# Changing a Nanobody Against an ASCH Domain-Containing Protein

The target is an ASCH domain-containing protein from unclassified Caudoviricetes.

Target sequence: MLYNFKAQFVPAIRSGDKRQTIRAPRKSRHVRPGETVHIYTGPRFQPKKVGEAPCIEVVTIQLNLNDRTIQAHTEDESGAVLQVWTRCGAIEGQHPDRLAQADGFKDWEEMRSWFAQTHGPAGEFRGVLIKWDYGRFYPA

Starting nanobody, numbered sequentially along the chain: DVQLQESGGGLVQAGGSLRLSCAASGSISSIYAMGWWRQAPGKEREFVARINKYRDILLADSVKGRFTISIDSAENTLALQMNRLKPEDTAVYYCFAAEYYMYWGQGTQVTVSS

Co-folded model of the target and the binder:
């Protein structure tokens, strides 16, 4: 499966700072665990390969881009919550800055703003979280 | 463009130590991260360690607790301290520098005898 990234993410992908991507649902299926993630950048008519790595996880993710108690969560196939990102200390979860940093942003505010700007000012984004194994990353 | 030169490889007995160095030169201001990959004969390349421009360190699980990565920013010289070496660590070690492009050194051989 081929995934294109904006140039701003390429240094973080090469360095392993970014080992995941969050994608909208689409007509063609997303990658499955054990399949190859092919990582590209550049315009559609002139794509440039960055590298490739095995996919290790694909789960449903919801981002709550408005001020909410829970900033994001992942779900299994049954809809059961797997992982939570929250600023609320009373809720079991990770700080949402951790999700943002894993996706190549400085912090949650940068990620939230990017998603709102890129996907419109919706209060929510629901898609898939795709993780790859950087330990087996093959640079192009 | 960036040029990378590795040094410090060699032959060592299991349990021993080696220190690898990688000097960067050329257009180095845009480098996001530097690190090490290795390749044993007949095997795929394997990530070892990297340090980014914020001094955040990433180590492969296979080397955690044994390898330490550091950078001398005044000299733009990357170092990899390899302790408690095992025969499995035998490989050509390649220094890399990452930015929009990827740059590689020519490699230095590390051989760990049992």
């Amino acid at each position: 499966m081929l995934y294109n990234f904006k140039a701003q993410f390429v240094p973080a992908i090469r360095s392993g700072d970014k080992r995941q991507t969050i994608r909208a649902p689409r007509k063609s299926r997303h990658v499955r665990p054990g399949e190859t993630v092919h990582i590209y950048t550049g315009p559609r008519f002139q794509p440039k390969k960055v590298g490739e790595a095995p996919c290790i996880e694909v789960v449903t993710i919801q981002l709550n881009l408005n001020d909410r108690t829970i900033q994001a969560h992942t779900e299994d196939e049954s809809g059961a919550v797997l992982q939570v990102w929250t600023r609320c200390g009373a809720i079991e979860g990770q700080h949402p800055d951790r999700l943002a940093q894993a996706d190549g942003f400085k912090d949650w505010e940068e990620m939230r703003s990017w998603f709102a700007q890129t996907h419109g000012p919706a209060g929510e984004f629901r898609g898939v979280l795709i993780k790859w194994d950087y330990g087996r990353f093959y640079p192009a | 463009d960036v040029q990378l030169q590795e040094s410090g490889g060699g032959l060592v007995q299991a349990g021993g130590s080696l220190r690898l160095s990688c000097a960067a030169s050329g257009s180095i201001s845009s480098i996001y991260a530097m690190g090490w990959w290795r390749q044993a004969p007949g095997k795929e390349r394997e990530f070892v360690a990297r340090i980014n421009k914020y001094r955040d360190i990433l180590l492969a699980d296979s080397v955690k607790g044994r390898f330490t990565i550091s950078i001398d920013s005044a000299e733009n010289t990357l170092a990899l301290q390899m302790n408690r070496l095992k025969p499995e660590d035998t490989a050509v070690y390649y220094c890399f520098a990452a930015e929009y492009y990827m740059y590689w050194g020519q490699g230095t051989q590390v051989t760990v005898s049992s």

All structures and outcomes here are computer predictions of binding; none has been measured in an assay.

## Proline in place of Ala33

Ala33 sits in CDR1 of the binder, where it only grazes the target's Ser15. This design makes one change, to proline.

The result is a large predicted loss, and the starting nanobody remains the best design so far. The model finds no reliable placement for the variant, so its new contacts cannot be read. Proline restricts the backbone, which may disturb the loop that carries the neighboring Tyr32.

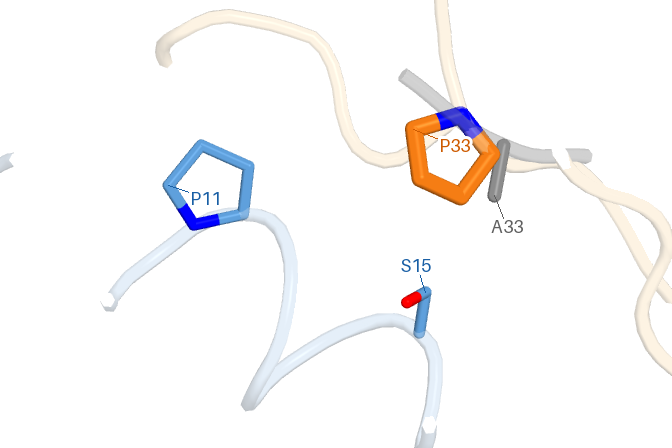
Close-up of proline in place of Ala33, laid onto the earlier design's pose, with the target's Pro11 and Ser15; the old side chain is gray, the new one orange and the target's residues blue. Each close-up shows one of several predicted models, with close polar atoms joined by dashes; some don't hold up in repeat predictions, and the text doesn't count them.

## Arginine in place of Tyr32 and Asn52, isoleucine in place of Leu58

Tyr32, in CDR1, rests against the target's Pro11, Ala12, Ser15 and Asp17, and hydrogen-bonds to Asp17. Asn52, in CDR2, also hydrogen-bonds to Asp17, while Leu58, in the same loop, covers the target's Tyr134. All three change together.

Here too the predicted loss is large, and nothing is carried forward. No trustworthy pose emerges. Arginine's positive charge might be expected to suit Asp17, so the old contacts do not explain the result, and the three changes cannot be told apart.

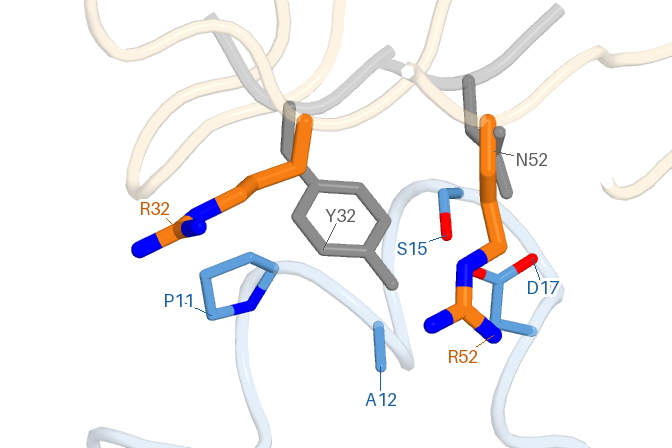
Close-up of arginine in place of Tyr32 and Asn52, with the target's Pro11, Ala12, Ser15 and Asp17.

## Tryptophan in place of Tyr101

Tyr101 lies in CDR3 and has only slight contact with the target's Arg14. The single change swaps one aromatic side chain for a larger one.

The model predicts a large loss, so Tyr101 stays. The variant's position is too uncertain to interpret, and so slight a contact does not explain so big an effect. The extra bulk may simply fit poorly.

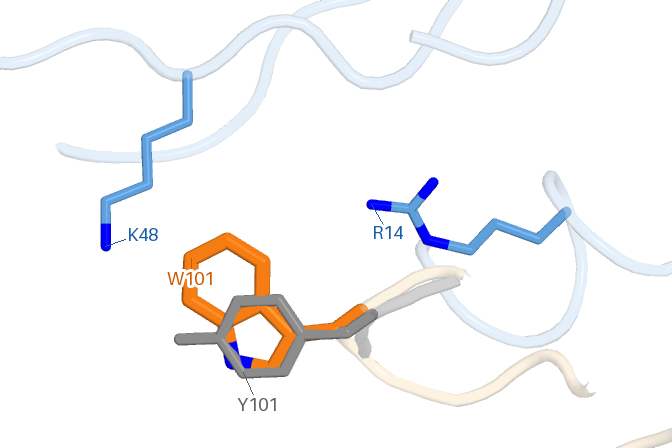
Close-up of tryptophan in place of Tyr101, with the target's Arg14 and Lys48.

## Leucine in place of Tyr32, asparagine in place of Tyr101

This design returns to two positions already seen: Tyr32, with its broad contact and hydrogen bond to the target's Asp17, and Tyr101, at the edge of Arg14.

There is essentially no predicted change, and the best design so far is kept. Leu32 touches only the target's Pro11, and Asn101 still just reaches Arg14. Elsewhere, the binder's Ala33 gains contact with Ser15, Tyr100 trades Thr41 for Pro11, and Arg50 comes near the target's Arg19, a pairing of like charges. Small gains and losses may cancel out.

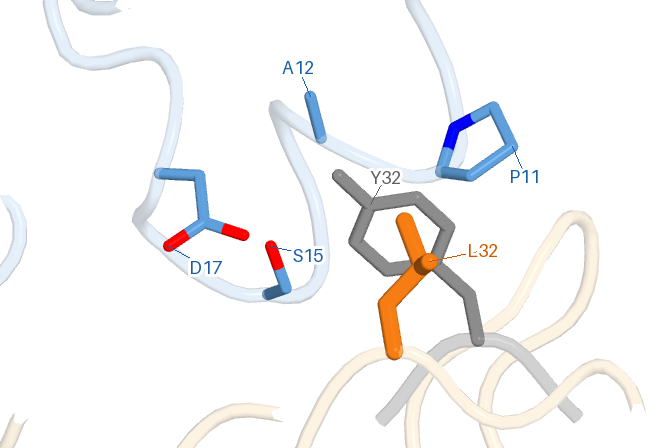
Close-up of leucine in place of Tyr32, with the target's Pro11, Ala12, Ser15 and Asp17.

## Aspartate in place of Tyr32, lysine in place of Arg50, leucine in place of Phe96

Tyr32 has the contacts described above. Arg50, in CDR2, forms a salt bridge with the target's Asp17, and its side chain hydrogen-bonds to the backbone of Ser15. Phe96, in CDR3, lightly touches Arg14 and Tyr134.

This combination brings a large predicted loss and is dropped. With no dependable pose, the new contacts are unknown. One likely problem is Asp32, which would put a negative charge near the target's negative Asp17, but the design does not isolate it.

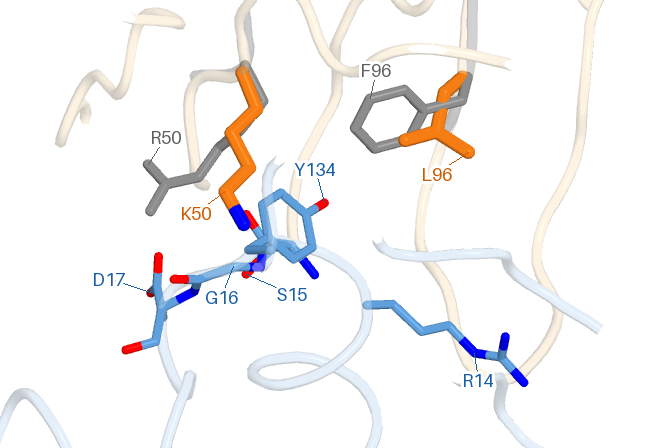
Close-up of lysine in place of Arg50 and leucine in place of Phe96, laid onto the earlier design's pose, with the target's Arg14, Ser15, Gly16, Asp17 and Tyr134.

## Glutamate in place of Tyr100

Tyr100 is in CDR3. Its side chain rests against the target's Ala7, Val10 and Thr41, and its backbone hydrogen-bonds to Arg14. Only this residue changes.

A large predicted loss follows, and Tyr100 is retained. The model cannot place the variant with confidence. A charged side chain probably suits the nonpolar surface of Ala7 and Val10 badly.

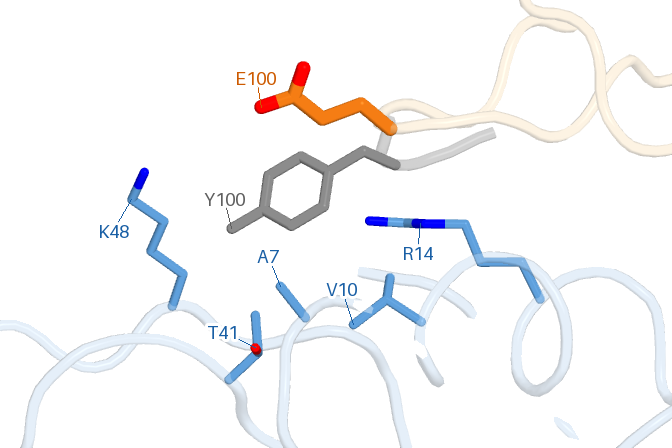
Close-up of glutamate in place of Tyr100, with the target's Ala7, Val10, Arg14, Thr41 and Lys48.

## Phenylalanine in place of Tyr32, lysine in place of Arg50, serine in place of Glu99

Tyr32 and Arg50 both engage the target's Asp17 and Ser15. Glu99, in CDR3, contributes a backbone hydrogen bond to Arg14.

This time there is a large predicted gain, and all three changes carry forward. Phe32 keeps contact with Pro11, Ala12 and Asp17 without the hydrogen bond. Lys50 keeps the salt bridge to Asp17, which the binder's Asn52 now also touches. Ser99 skims Val10, Pro11 and Arg14, while Met102 and Trp104 lose contact with the target's Pro139. Phenylalanine's nonpolar ring may suit Pro11 and Ala12, though the three effects are not separated.

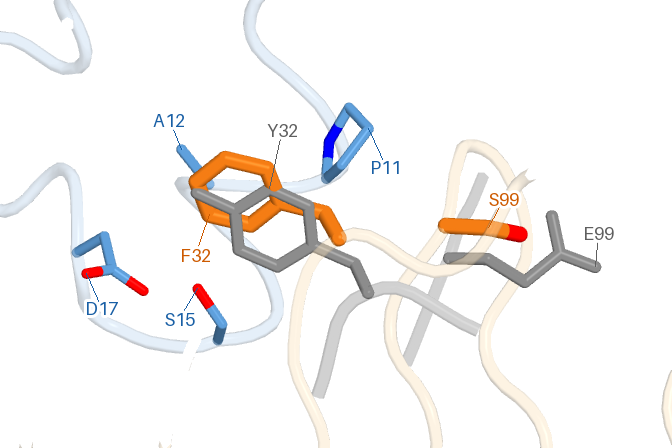
Close-up of phenylalanine in place of Tyr32 and serine in place of Glu99, with the target's Pro11, Ala12, Ser15 and Asp17.

## Alanine in place of Ser99

The new Ser99 has only light contact with the target's Val10, Pro11 and Arg14. This design removes its hydroxyl group.

The prediction barely moves, and Ser99 stays. Ala99 makes a backbone hydrogen bond to Arg14, which any residue but proline could in principle offer. The serine hydroxyl therefore seems to matter little.

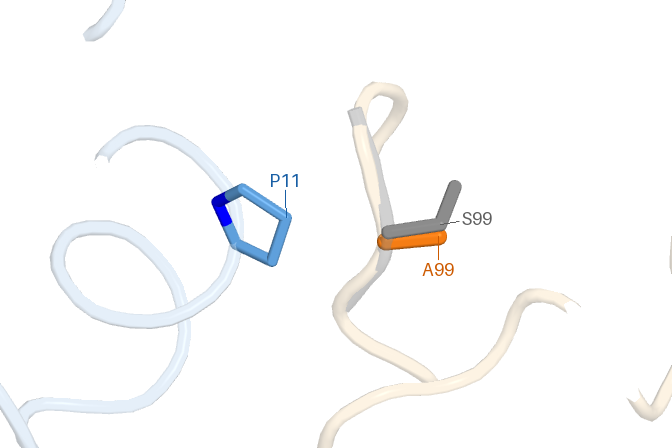
Close-up of alanine in place of Ser99, with the target's Pro11.

## Arginine in place of Lys50, phenylalanine in place of Tyr54, lysine in place of Tyr101

Lys50 holds its salt bridge with the target's Asp17. Tyr54, also in CDR2, lies against Lys106, and Tyr101 still just meets Arg14.

The outcome is a large predicted loss, and the best design so far is unchanged. Its pose is unresolved. Arginine at position 50 already paired with Asp17 in the starting nanobody, so it is hard to blame alone. Lys101 may be less welcome, since it brings a positive charge near the target's Arg14.

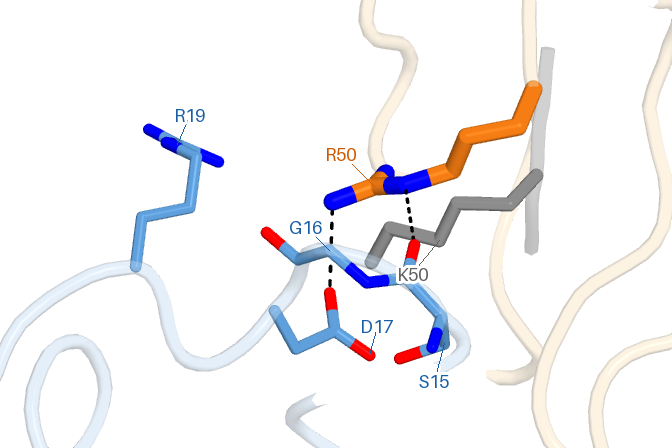
Close-up of arginine in place of Lys50, with the target's Ser15, Gly16, Asp17 and Arg19.

## Tryptophan in place of Asp56, phenylalanine in place of Tyr100

Asp56, in CDR2, sits close to the target's Asp17, negative beside negative. Tyr100 covers Ala7, Val10 and Thr41 and keeps its backbone hydrogen bond to Arg14.

The pair gives a clear predicted gain and becomes the best design so far. Trp56 reaches the target's Gln101 and Lys106, while Phe100 keeps every contact Tyr100 had. Removing the like charge near Asp17 is a plausible cause, but the two changes arrive together.

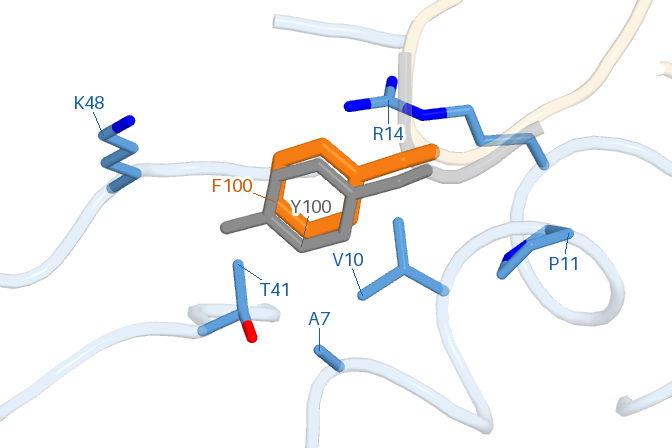
Close-up of phenylalanine in place of Tyr100, with the target's Ala7, Val10, Pro11, Arg14, Thr41 and Lys48.

## Serine in place of Phe32, arginine in place of Trp56, tryptophan in place of Phe100

Phe32 now rests against the target's Pro11, Ala12, Ser15 and Asp17. Trp56 covers Gln101 and Lys106, and Phe100 fills its place by Ala7, Val10 and Thr41.

The model returns a large predicted loss, so all three older residues stay. No credible pose shows what replaces their contacts. Ser32 is small and polar and probably gives up much of the nonpolar contact, though any of the three could contribute.

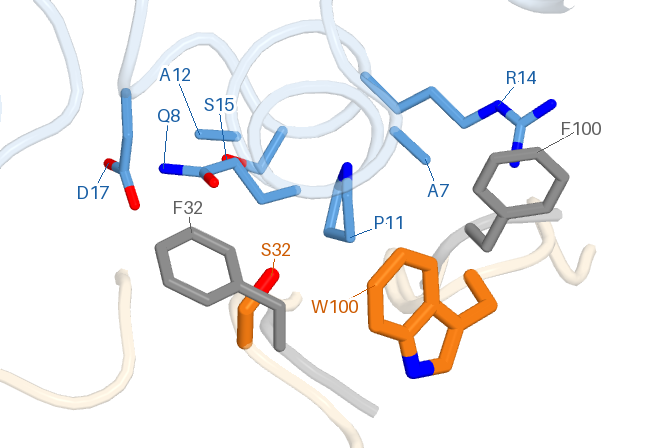
Close-up of tryptophan in place of Phe100 and serine in place of Phe32, with the target's Ala7, Gln8, Pro11, Ala12, Arg14, Ser15 and Asp17.

## Tyrosine in place of Phe32, isoleucine in place of Ala33, tyrosine in place of Phe96

This design restores the original residue at position 32. It also enlarges Ala33, which grazes the target's Ser15 and Asp17, and adds a hydroxyl to Phe96, which lightly meets Arg14, Ser15 and Tyr134.

Again the predicted loss is large, and nothing carries over. The variant has no settled position on the target. Ile33 may be too bulky for its place, but the combination leaves that open.

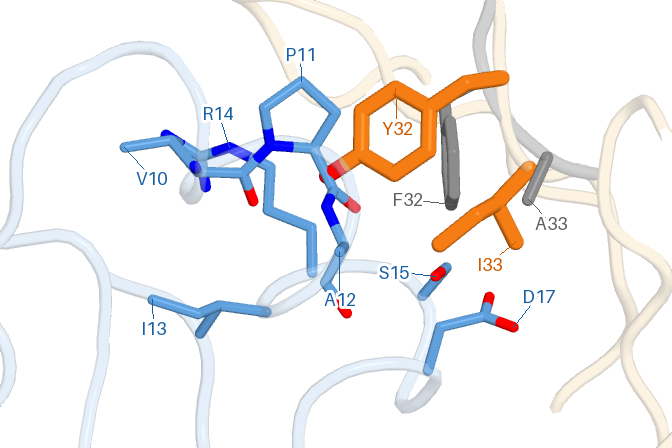
Close-up of tyrosine in place of Phe32 and isoleucine in place of Ala33, laid onto the earlier design's pose, with the target's Val10, Pro11, Ala12, Ile13, Arg14, Ser15 and Asp17.

## Valine in place of Phe96

Phe96 has the same light contacts as before. Here it changes alone, to a smaller nonpolar residue.

A clear predicted gain results, and Val96 is carried forward. Val96 itself has no lasting contact with the target. Instead, the binder's Trp37, Met102 and Trp104 all meet Pro139, while Trp37 leaves Tyr134 and Arg45 leaves Pro139. The smaller side chain may let its neighbors settle better.

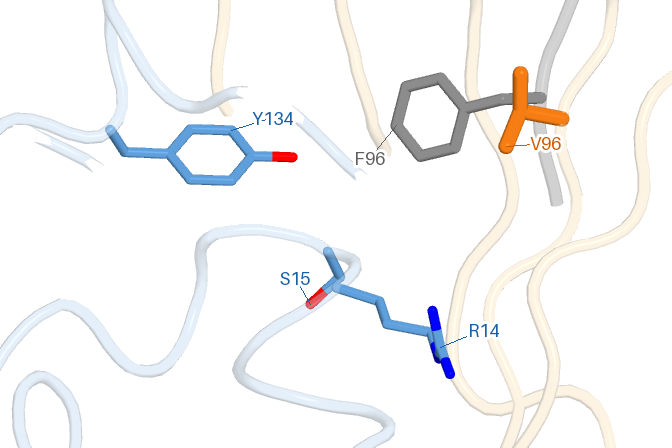
Close-up of valine in place of Phe96, with the target's Arg14, Ser15 and Tyr134.

## Serine in place of Phe32, arginine in place of Ser99, tryptophan in place of Tyr101

Phe32 spans the target's Pro11, Ala12, Ser15 and Asp17. Ser99 skims Val10, Pro11 and Arg14, and Tyr101 remains at the edge of Arg14.

This is another large predicted loss, and the best design so far stands. The pose is too doubtful to yield contacts. Arg99 would bring positive charge close to the target's Arg14, one possible reason among three changes.

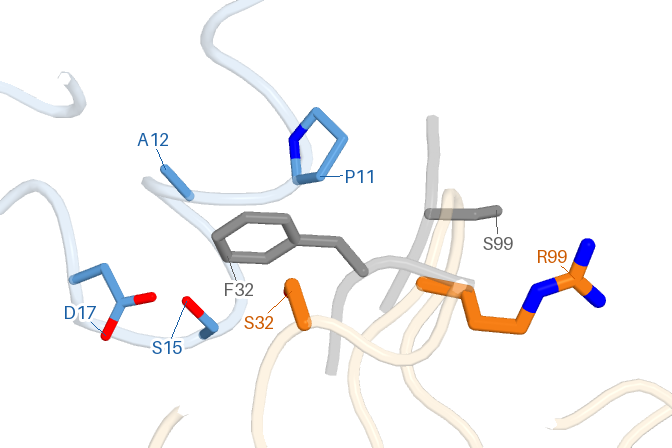
Close-up of serine in place of Phe32 and arginine in place of Ser99, with the target's Pro11, Ala12, Ser15 and Asp17.

## Glutamine in place of Ala98

Ala98, in CDR3, lies against the target's Arg14 and Ser15. The one change gives it a longer, polar side chain.

The model predicts a large loss, and Ala98 is kept. It offers no firm view of how Gln98 would sit. The small alanine probably leaves little room for a longer side chain.

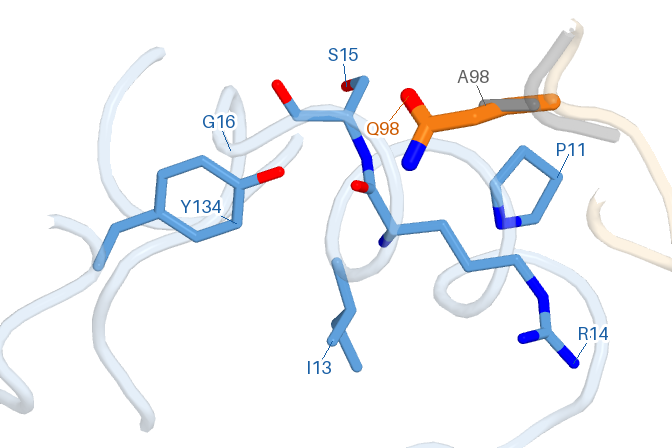
Close-up of glutamine in place of Ala98, laid onto the earlier design's pose, with the target's Pro11, Ile13, Arg14, Ser15, Gly16 and Tyr134.

## Glutamine in place of Phe100

Phe100 touches the target's Ala7, Val10 and Thr41, with its backbone hydrogen-bonded to Arg14. Glutamine is polar but uncharged.

The two designs come out about level, and Phe100 stays. Gln100 keeps the backbone bond and contact with Ala7, and its side chain hydrogen-bonds to Ala7's backbone. Contacts with Val10 and Thr41 disappear, as does Trp104's with Pro139. The new hydrogen bond may offset the lost nonpolar contact.

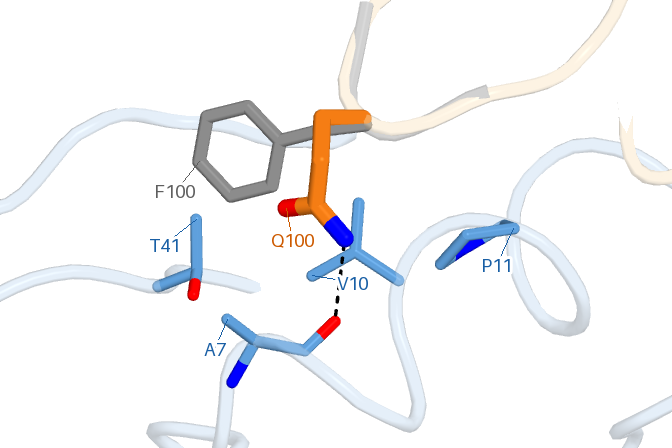
Close-up of glutamine in place of Phe100, with the target's Ala7, Val10, Pro11 and Thr41.

## The design that results

The overall best is the design with valine at position 96. It differs from the start by Phe32, Lys50, Trp56, Val96, Ser99 and Phe100, and shows a large predicted gain over it.

Final nanobody: DVQLQESGGGLVQAGGSLRLSCAASGSISSIFAMGWWRQAPGKEREFVAKINKYRWILLADSVKGRFTISIDSAENTLALQMNRLKPEDTAVYYCVAASFYMYWGQGTQVTVSS

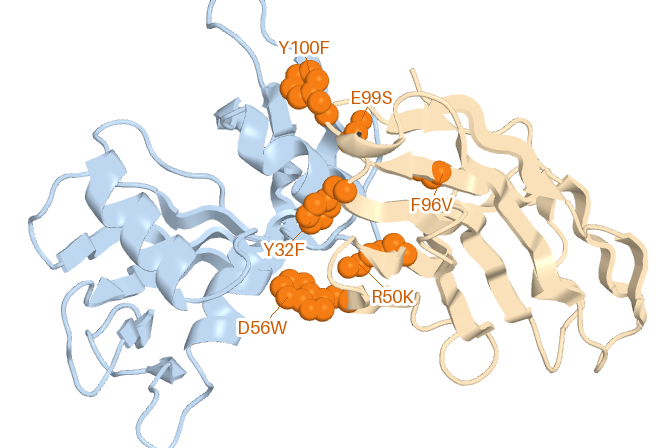
The whole final complex, with the target pale blue, the binder pale orange and the side chains that differ from the start as orange spheres.

## What this target wants from a binder

The predictions favor a nonpolar, preferably aromatic residue at position 32, against the target's Pro11 and Ala12. Phenylalanine appears in the best design and leucine is tolerated in one pairing, while aspartate, arginine and serine appear only in losing combinations.

Near the target's Asp17, they favor a positive residue at position 50 and Asn52, which hydrogen-bonds to it. Lysine and arginine can both form the salt bridge at 50. Negative charge nearby looks unwise, though no design tests this alone.

At position 100, an uncharged side chain is favored beside Ala7 and Val10: phenylalanine and glutamine score alike, and glutamate alone is costly. Position 56 seems to suit tryptophan, over Gln101 and Lys106, although its gain came jointly with Phe100.

Some positions call for restraint. Ala98 is best left small, Ala33 should not become proline, and Tyr101 should not become tryptophan. Valine is favored over phenylalanine at 96, even without touching the target, and position 99 accepts serine or alanine equally. Finally, Trp37, Met102 and Trp104 are worth keeping for their shared contact with the target's Pro139, as are Phe47 and Leu58 for theirs with Tyr134.